Side-chain replacements in a minibinder for a Prevotella protein

The target is a large polyvalent protein associated domain-containing protein from Prevotella, or possibly one domain of it.

Target sequence: MKTFDFHYSVREVDGKEFELIECTTWPRLNVQVLHTTPERFEADLKEVKSRSLCGYSLQDKSFILKHAGGEGNGELTQANIDEIYDGMQAIMQAAVKWWILNRKKLTASEKE

Starting binder sequence: MRLVAQIIFQDENGRIIDIFIYEDPNSYIYREIDGEEVKLRRYVIKITLKDGDEERVLRTVAVYAKTTTDVADAALRILGRLMGLDIEIPVLN

Backbone model:
């Protein structure tokens, strides 16, 4: 059983806001939340450049969750490449599940 | 039936896992939940895997649910079991 813990934050860099779901457990990968629309969903998915991403579209609410890098605990070696690859898929599934379940609590615009 | 939700996973190796969620507007049931009658609609979850030029359906299953969010949660549970991933997330306070 793999247990993941996340922290939602909004960071500002050079006047631009970035919504992040930061995994605080190993392998400490960051996931960025990008907002889109149902009509732009497929086009935006193709334009996002990331090693791993998840798209989620529900009626009028669509999001792209993308791998946005990781901190120093994610050092790649041949000894842990398979572990990191499996971990990335598991983290992306956990992140999208976490986002789907918790986004309304985290954003005032999604109260209903 | 119509498509009401989609979840896509794409990795750096080009593998694509698609989850399609369709709503059947003409099929529903009523269940008593916590003393109240709840209308549950029929949804179909279709999960596919594309790996290179090969594409195959991993699972098609019908569920009755109150909301599309409940269906998305169920679909992710099904995918986790198919991939042998036992994923747990803590409840947000």
């Amino acid at each position: 059983m793999k247990t993941f813990d996340f922290h939602y934050s909004v960071r500002e860099v050079d006047g631009k806001e970035f919504e992040l779901i930061e995994c605080t457990t190993w392998p400490r990968l960051n996931v960025q939340v990008l907002h889109t629309t149902p009509e732009r969903f497929e086009a935006d998915l193709k334009e996002v450049k990331s090693r791993s991403l998840c798209g989620y579209s529900l009626q009028d609410k669509s999001f792209i969750l993308k791998h946005a890098g990781g901190e120093g605990n994610g050092e790649l070696t041949q000894a842990n490449i398979d572990e990191i690859y499996d971990g990335m898929q598991a983290i992306m599934q956990a992140a999208v599940k976490w986002w789907i379940l918790n986004r309304k609590k985290l954003t005032a615009s999604e109260k209903e | 039936m119509r498509l009401v939700a989609q979840i896509i996973f794409q990795d750096e190796n080009g593998r694509i896992i698609d989850i399609f969620i369709y709503e059947d507007p003409n099929s529903y049931i009523y269940r008593e939940i916590d003393g109240e009658e709840v209308k549950l609609r029929r949804y179909v979850i279709k999960i596919t895997l594309k790996d290179g030029d090969e594409e195959r359906v991993l699972r098609t299953v019908a569920v009755y649910a109150k909301t599309t969010t409940d269906v998305a949660d169920a679909a992710l549970r099904i995918l986790g079991r198919l991939m042998g991933l036992d994923i747990e997330i803590p409840v947000l306070n």

The target's site includes two strands, Lys2 to Asp5 and Ser52 to Ser57, and helical surfaces around Phe41 and from Gln89 to Leu106. Every structure and binding effect described here comes from computed models of the complex, not from measurement. Each variant is made from the parent, the best design so far.

1. What follows from tyrosine in place of both Ala5, which touches target Leu58, and Arg15, which has no steady target contact? Prediction: Binding is essentially unchanged, and the parent stays. Tyr5 reaches target Tyr56 and Ile100 as well as Leu58, while Tyr15 finds no lasting partner. Contacts lost nearby may offset the added surface.

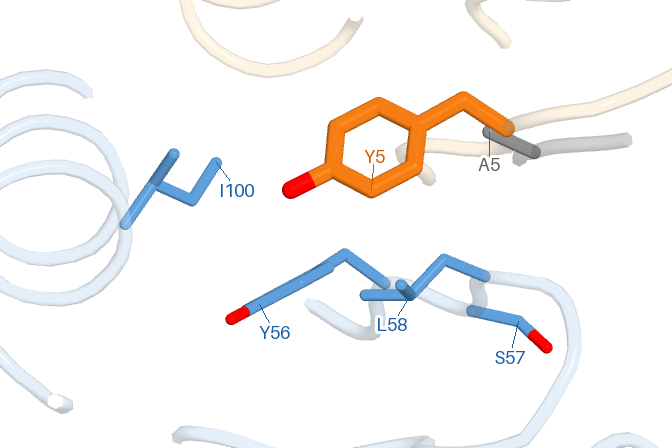
Tyrosine (orange) in place of Ala5 (gray), with target Tyr56, Ser57, Leu58 and Ile100 in blue. Each close-up shows one of several predicted models, with close polar atoms joined by dashes; only those that persist from model to model count as bonds in the text.

2. Binder Leu79, in the first helix, rests against target Gln93. What does isoleucine in its place do? Prediction: Binding is greatly reduced, and the binder cannot be placed reliably on the target. Isoleucine branches next to the backbone, which may suit this helix less well.

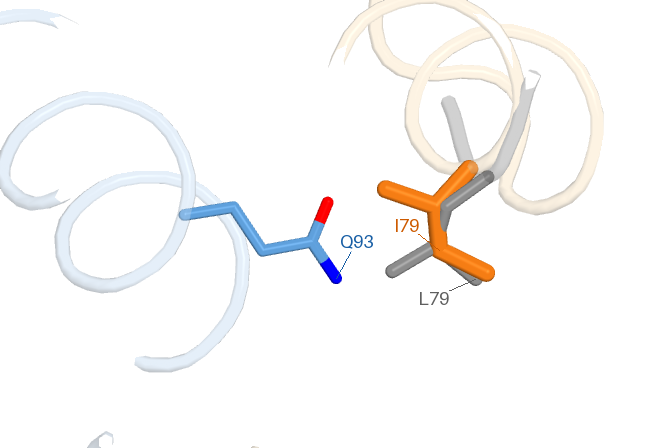
Isoleucine in place of Leu79, beside target Gln93.

3. How does the binder fare with glutamate in place of Ala72, a helix residue that grazes target Tyr56 and Ile100? Prediction: Binding is sharply reduced, with no dependable model of the complex. A larger, charged side chain probably fits poorly against this nonpolar patch.

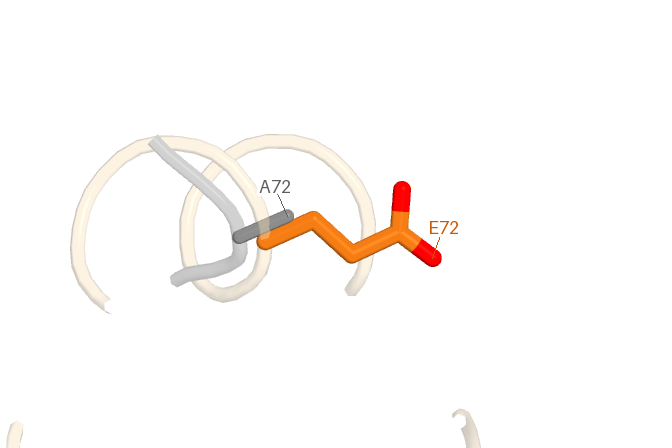
Glutamate in place of Ala72, with the parent overlaid on the variant.

4. In the same helix, Leu76 lies against target Val96 and Lys97. What happens with glycine in its place? Prediction: This variant has far weaker modelled binding and no trustworthy docked position. Glycine removes the nonpolar side chain and may also loosen the helix.

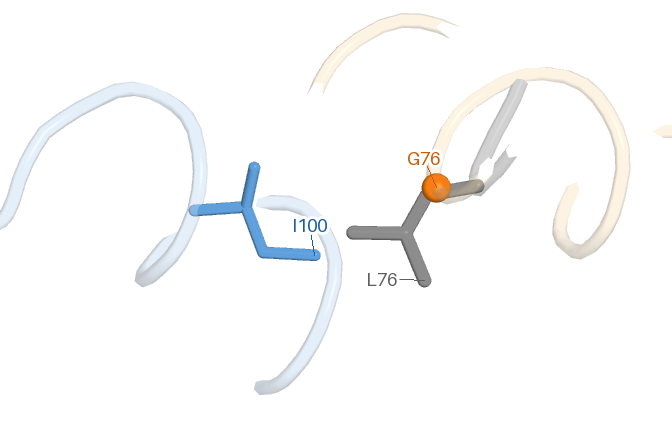
Glycine in place of Leu76, with target Ile100 and the parent overlaid on the variant.

5. Binder Gln6 makes a backbone hydrogen bond with target Ser57, and binder Thr68 touches target Leu58. What comes of arginine in place of Gln6 and glutamine in place of Thr68? Prediction: Binding is improved, and this variant becomes the parent. Arg6 keeps the backbone bond and adds a salt bridge to target Glu42, while Gln68 meets target Gln59. The charge pair may help, but either replacement could be responsible.

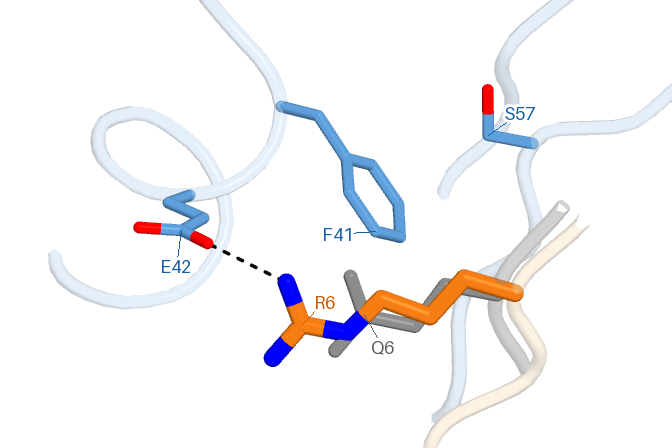
Arginine in place of Gln6, with target Phe41, Glu42 and Ser57.

6. Binder Gln10 lies against target Leu53 and pairs with its backbone. Does phenylalanine in place of Gln10 matter? Prediction: Binding is about unchanged, so glutamine stays. Phe10 keeps both interactions and reaches target Leu45, but binder Ile8 loses its own contact there, so the ring may simply trade one contact for another.

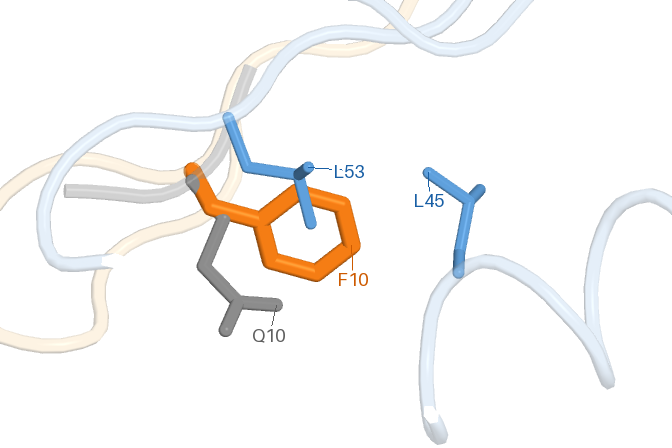
Phenylalanine in place of Gln10, with target Leu45 and Leu53.

7. What about valine in place of Gln68, which touches target Gln59, together with tryptophan in place of Leu85, a loop residue against target Gln89 and Ala90? Prediction: The pair reduces predicted binding. Val68 meets target Leu58, Trp85 shifts to target Gln93, and binder Glu12 loses its salt bridge to target Arg51. The indole may be too bulky for leucine's spot, though its effect is not isolated.

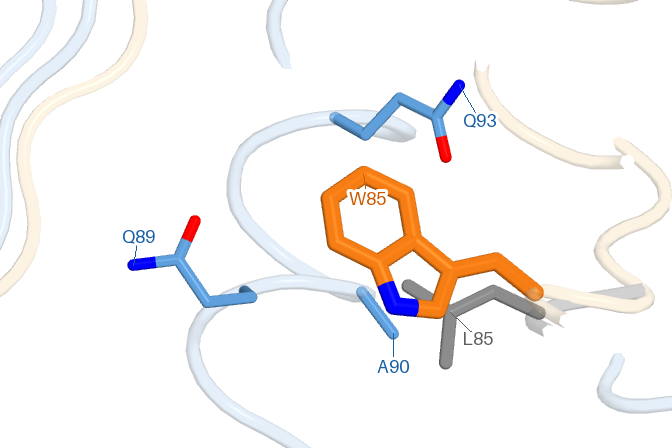
Tryptophan in place of Leu85, with target Gln89, Ala90 and Gln93.

8. Binder Arg6 pairs with target Glu42 and Ser57, and binder Ala72 now touches target Leu58. What results from glutamine in place of Arg6 plus isoleucine in place of Ala72? Prediction: Binding is greatly reduced. Gln6 retains only the backbone bond, and Ile72 presses on target Tyr56 and Ile100 as the binder's first strand sheds contacts. Crowding, the missing salt bridge or both could explain it.

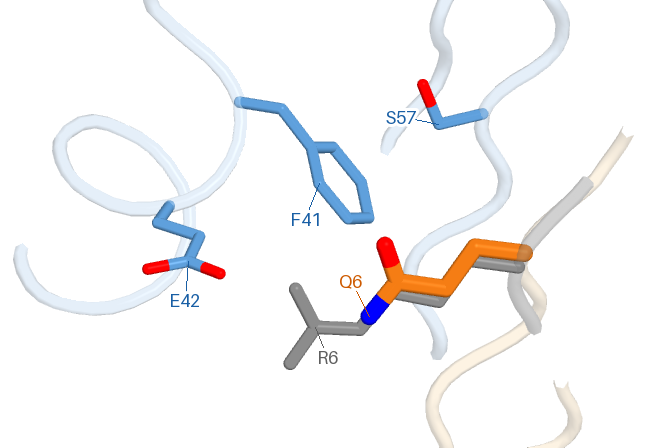
Glutamine in place of Arg6, with target Phe41, Glu42 and Ser57.

9. Ile89, in the binder's tail, nestles among target Phe4, Ala94, Lys97 and Trp98. How does valine in its place compare? Prediction: Binding is greatly improved, making this the new parent. Val89 touches the same residues, while new backbone hydrogen bonds link binder Pro90 and Leu92 to target Asn102, and Leu92 to target Lys105. The smaller side chain may let the tail settle closer to the target helix.

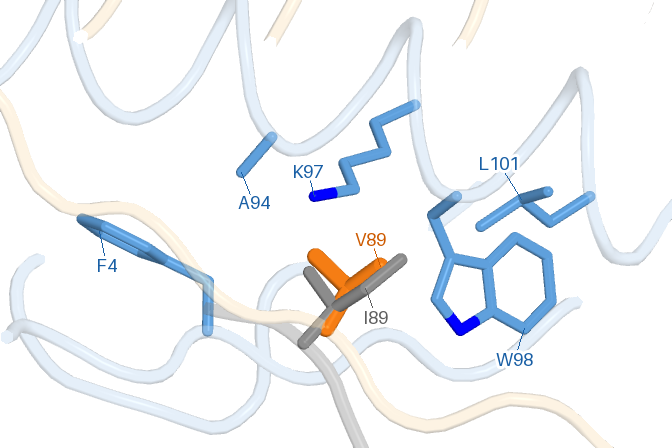
Valine in place of Ile89, with target Phe4, Ala94, Lys97 and Trp98.

10. Among those same target residues, what is the effect of tyrosine in place of Val89? Prediction: Binding is reduced, and valine is kept. Tyr89 touches target Ala94 and Lys97 but loses Phe4 and Trp98, and binder Pro90 no longer bonds to target Asn102. The pocket seems too small for the ring.

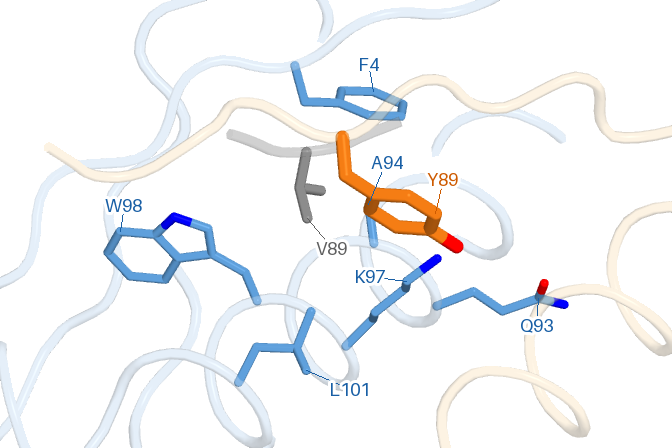
Tyrosine in place of Val89, with target Phe4, Ala94, Lys97 and Trp98.

11. Binder Leu85 sits against target Ala90. What does serine in its place do? Prediction: The replacement reduces computed binding. Ser85 makes no steady target contact, and new contacts elsewhere, with target Ile100 and Leu101, do not compensate. A short polar side chain probably leaves nonpolar surface uncovered.

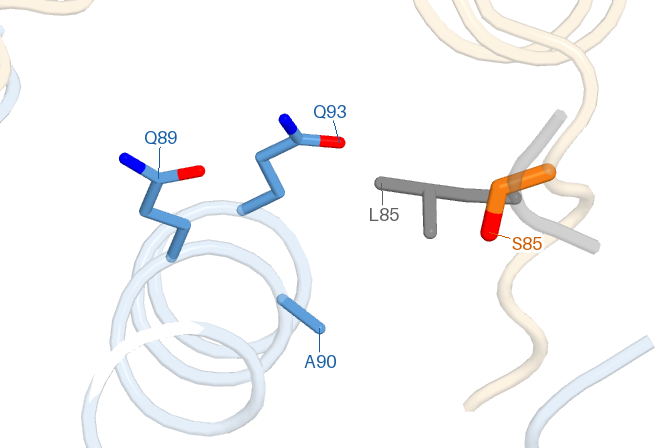
Serine in place of Leu85, with target Gln89, Ala90 and Gln93.

12. Binder Arg6 forms a salt bridge with target Glu42, and binder Phe9 lies among target Cys54, Met92, Gln93 and Val96. What follows from lysine in place of Arg6 and histidine in place of Phe9? Prediction: Binding is much reduced. Lys6 preserves the bridge, but His9 touches only target Cys54 and Gln89. Lost nonpolar packing is the likelier cause, although the two replacements are not separated.

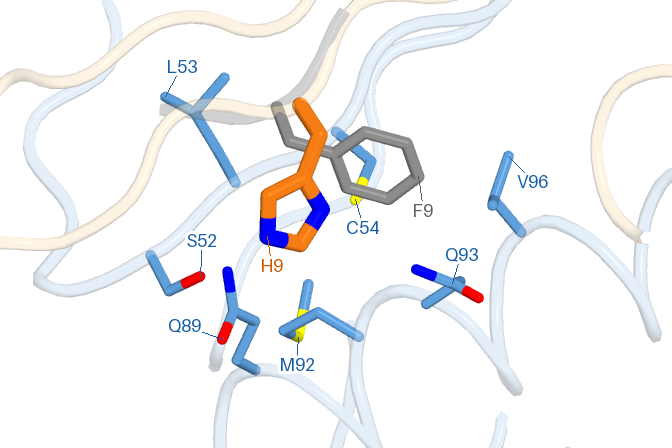
Histidine in place of Phe9, with target Cys54, Gln89, Met92, Gln93 and Val96.

13. Ile17, on the binder's second strand, only brushes target Gln89. What happens with histidine in its place? Prediction: Binding is practically unchanged, and the parent stands. His17 makes the same glancing contact, suggesting that this position contributes little to the interface.

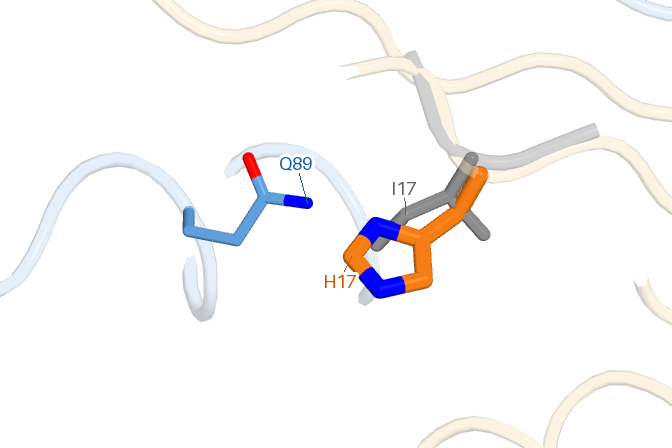
Histidine in place of Ile17, beside target Gln89.

14. How does the binder respond to asparagine in place of Arg6, the partner of target Glu42, and proline in place of Asp11, which skims target Arg51? Prediction: Binding is roughly unchanged, and neither replacement is kept. Asn6 holds the backbone bond to target Ser57 without the salt bridge, and Pro11 lightly meets target Arg51, Ser52, Leu53 and Gln89. The bridge appears dispensable, unless proline makes up for it.

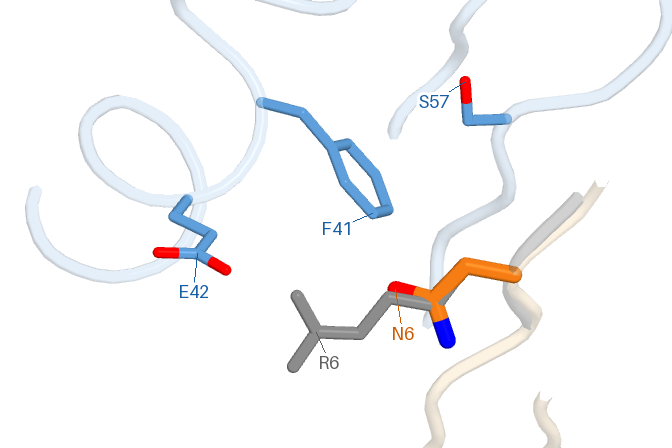
Asparagine in place of Arg6, with target Phe41, Glu42 and Ser57.

15. Binder Gln10 still touches and hydrogen-bonds to target Leu53. What does isoleucine in place of Gln10 do? Prediction: Binding is improved, and the variant takes over as parent. Ile10 keeps both interactions, while binder Ile7 gains target Val96 and Ile100 and contacts with target Leu58 fall away. Since phenylalanine brings no gain here, isoleucine's preference for strands may matter more than nonpolar character alone.

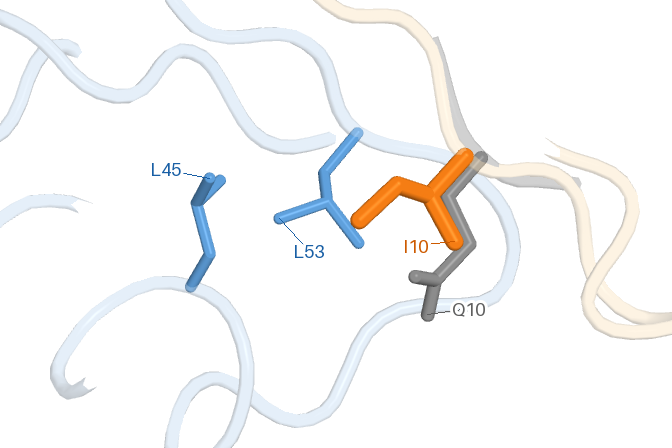
Isoleucine in place of Gln10, with target Leu45 and Leu53.

16. Binder Val4 leans on target Gln59. How does isoleucine in its place fare? Prediction: Binding is effectively unchanged, so valine remains. Ile4 touches the same residue, and its extra carbon apparently adds little.

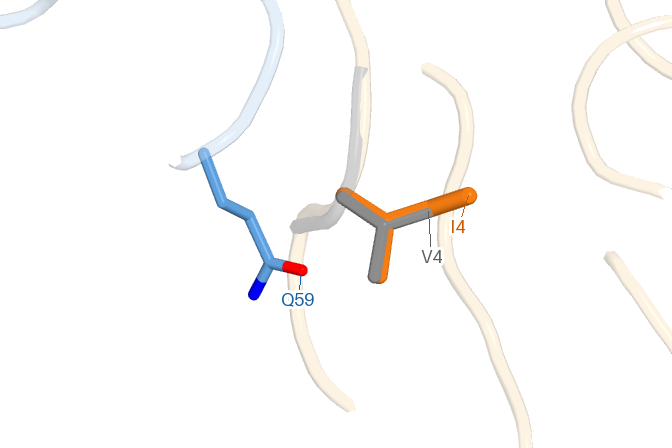
Isoleucine in place of Val4, beside target Gln59.

The best design overall is variant 15, which carries Arg6, Ile10, Gln68 and Val89. Its predicted binding is greatly improved over the start.

Final binder sequence: MRLVARIIFIDENGRIIDIFIYEDPNSYIYREIDGEEVKLRRYVIKITLKDGDEERVLRTVAVYAKTQTDVADAALRILGRLMGLDIEVPVLN

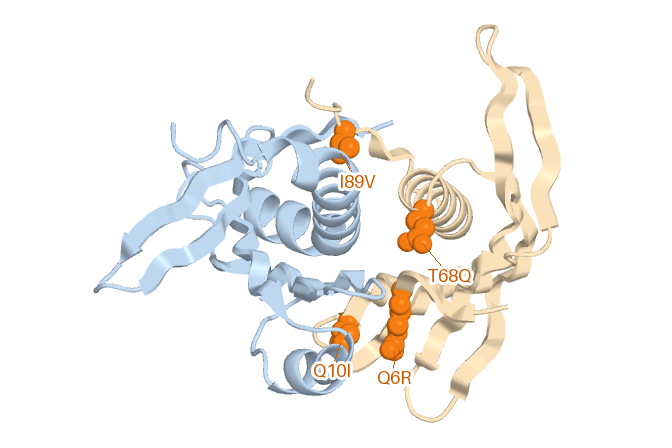
The final complex, with the target pale blue, the binder pale orange and side chains that differ from the start as orange spheres.

For this target, the predictions favor a binder that pairs backbones with both target strands and lays closely fitting nonpolar side chains against the helix. On the binder's first strand, they favor isoleucine at 10 beside target Leu53 and probably phenylalanine at 9 against target Met92 and Val96. Binder Arg6 and Gln68 are favored as a pair, though the salt bridge may be optional. In the binder's helix, the models prefer a small alanine at 72 and leucines at 76 and 79. Beyond it they prefer leucine at 85 and, especially, a compact valine at 89 among target Phe4, Ala94, Lys97 and Trp98.

The predictions argue against glutamate at binder position 72, glycine at 76, isoleucine at 79, serine at 85 and tyrosine at 89. Histidine at 9, isoleucine at 72 and tryptophan at 85 are also suspect, although each appears only alongside another replacement.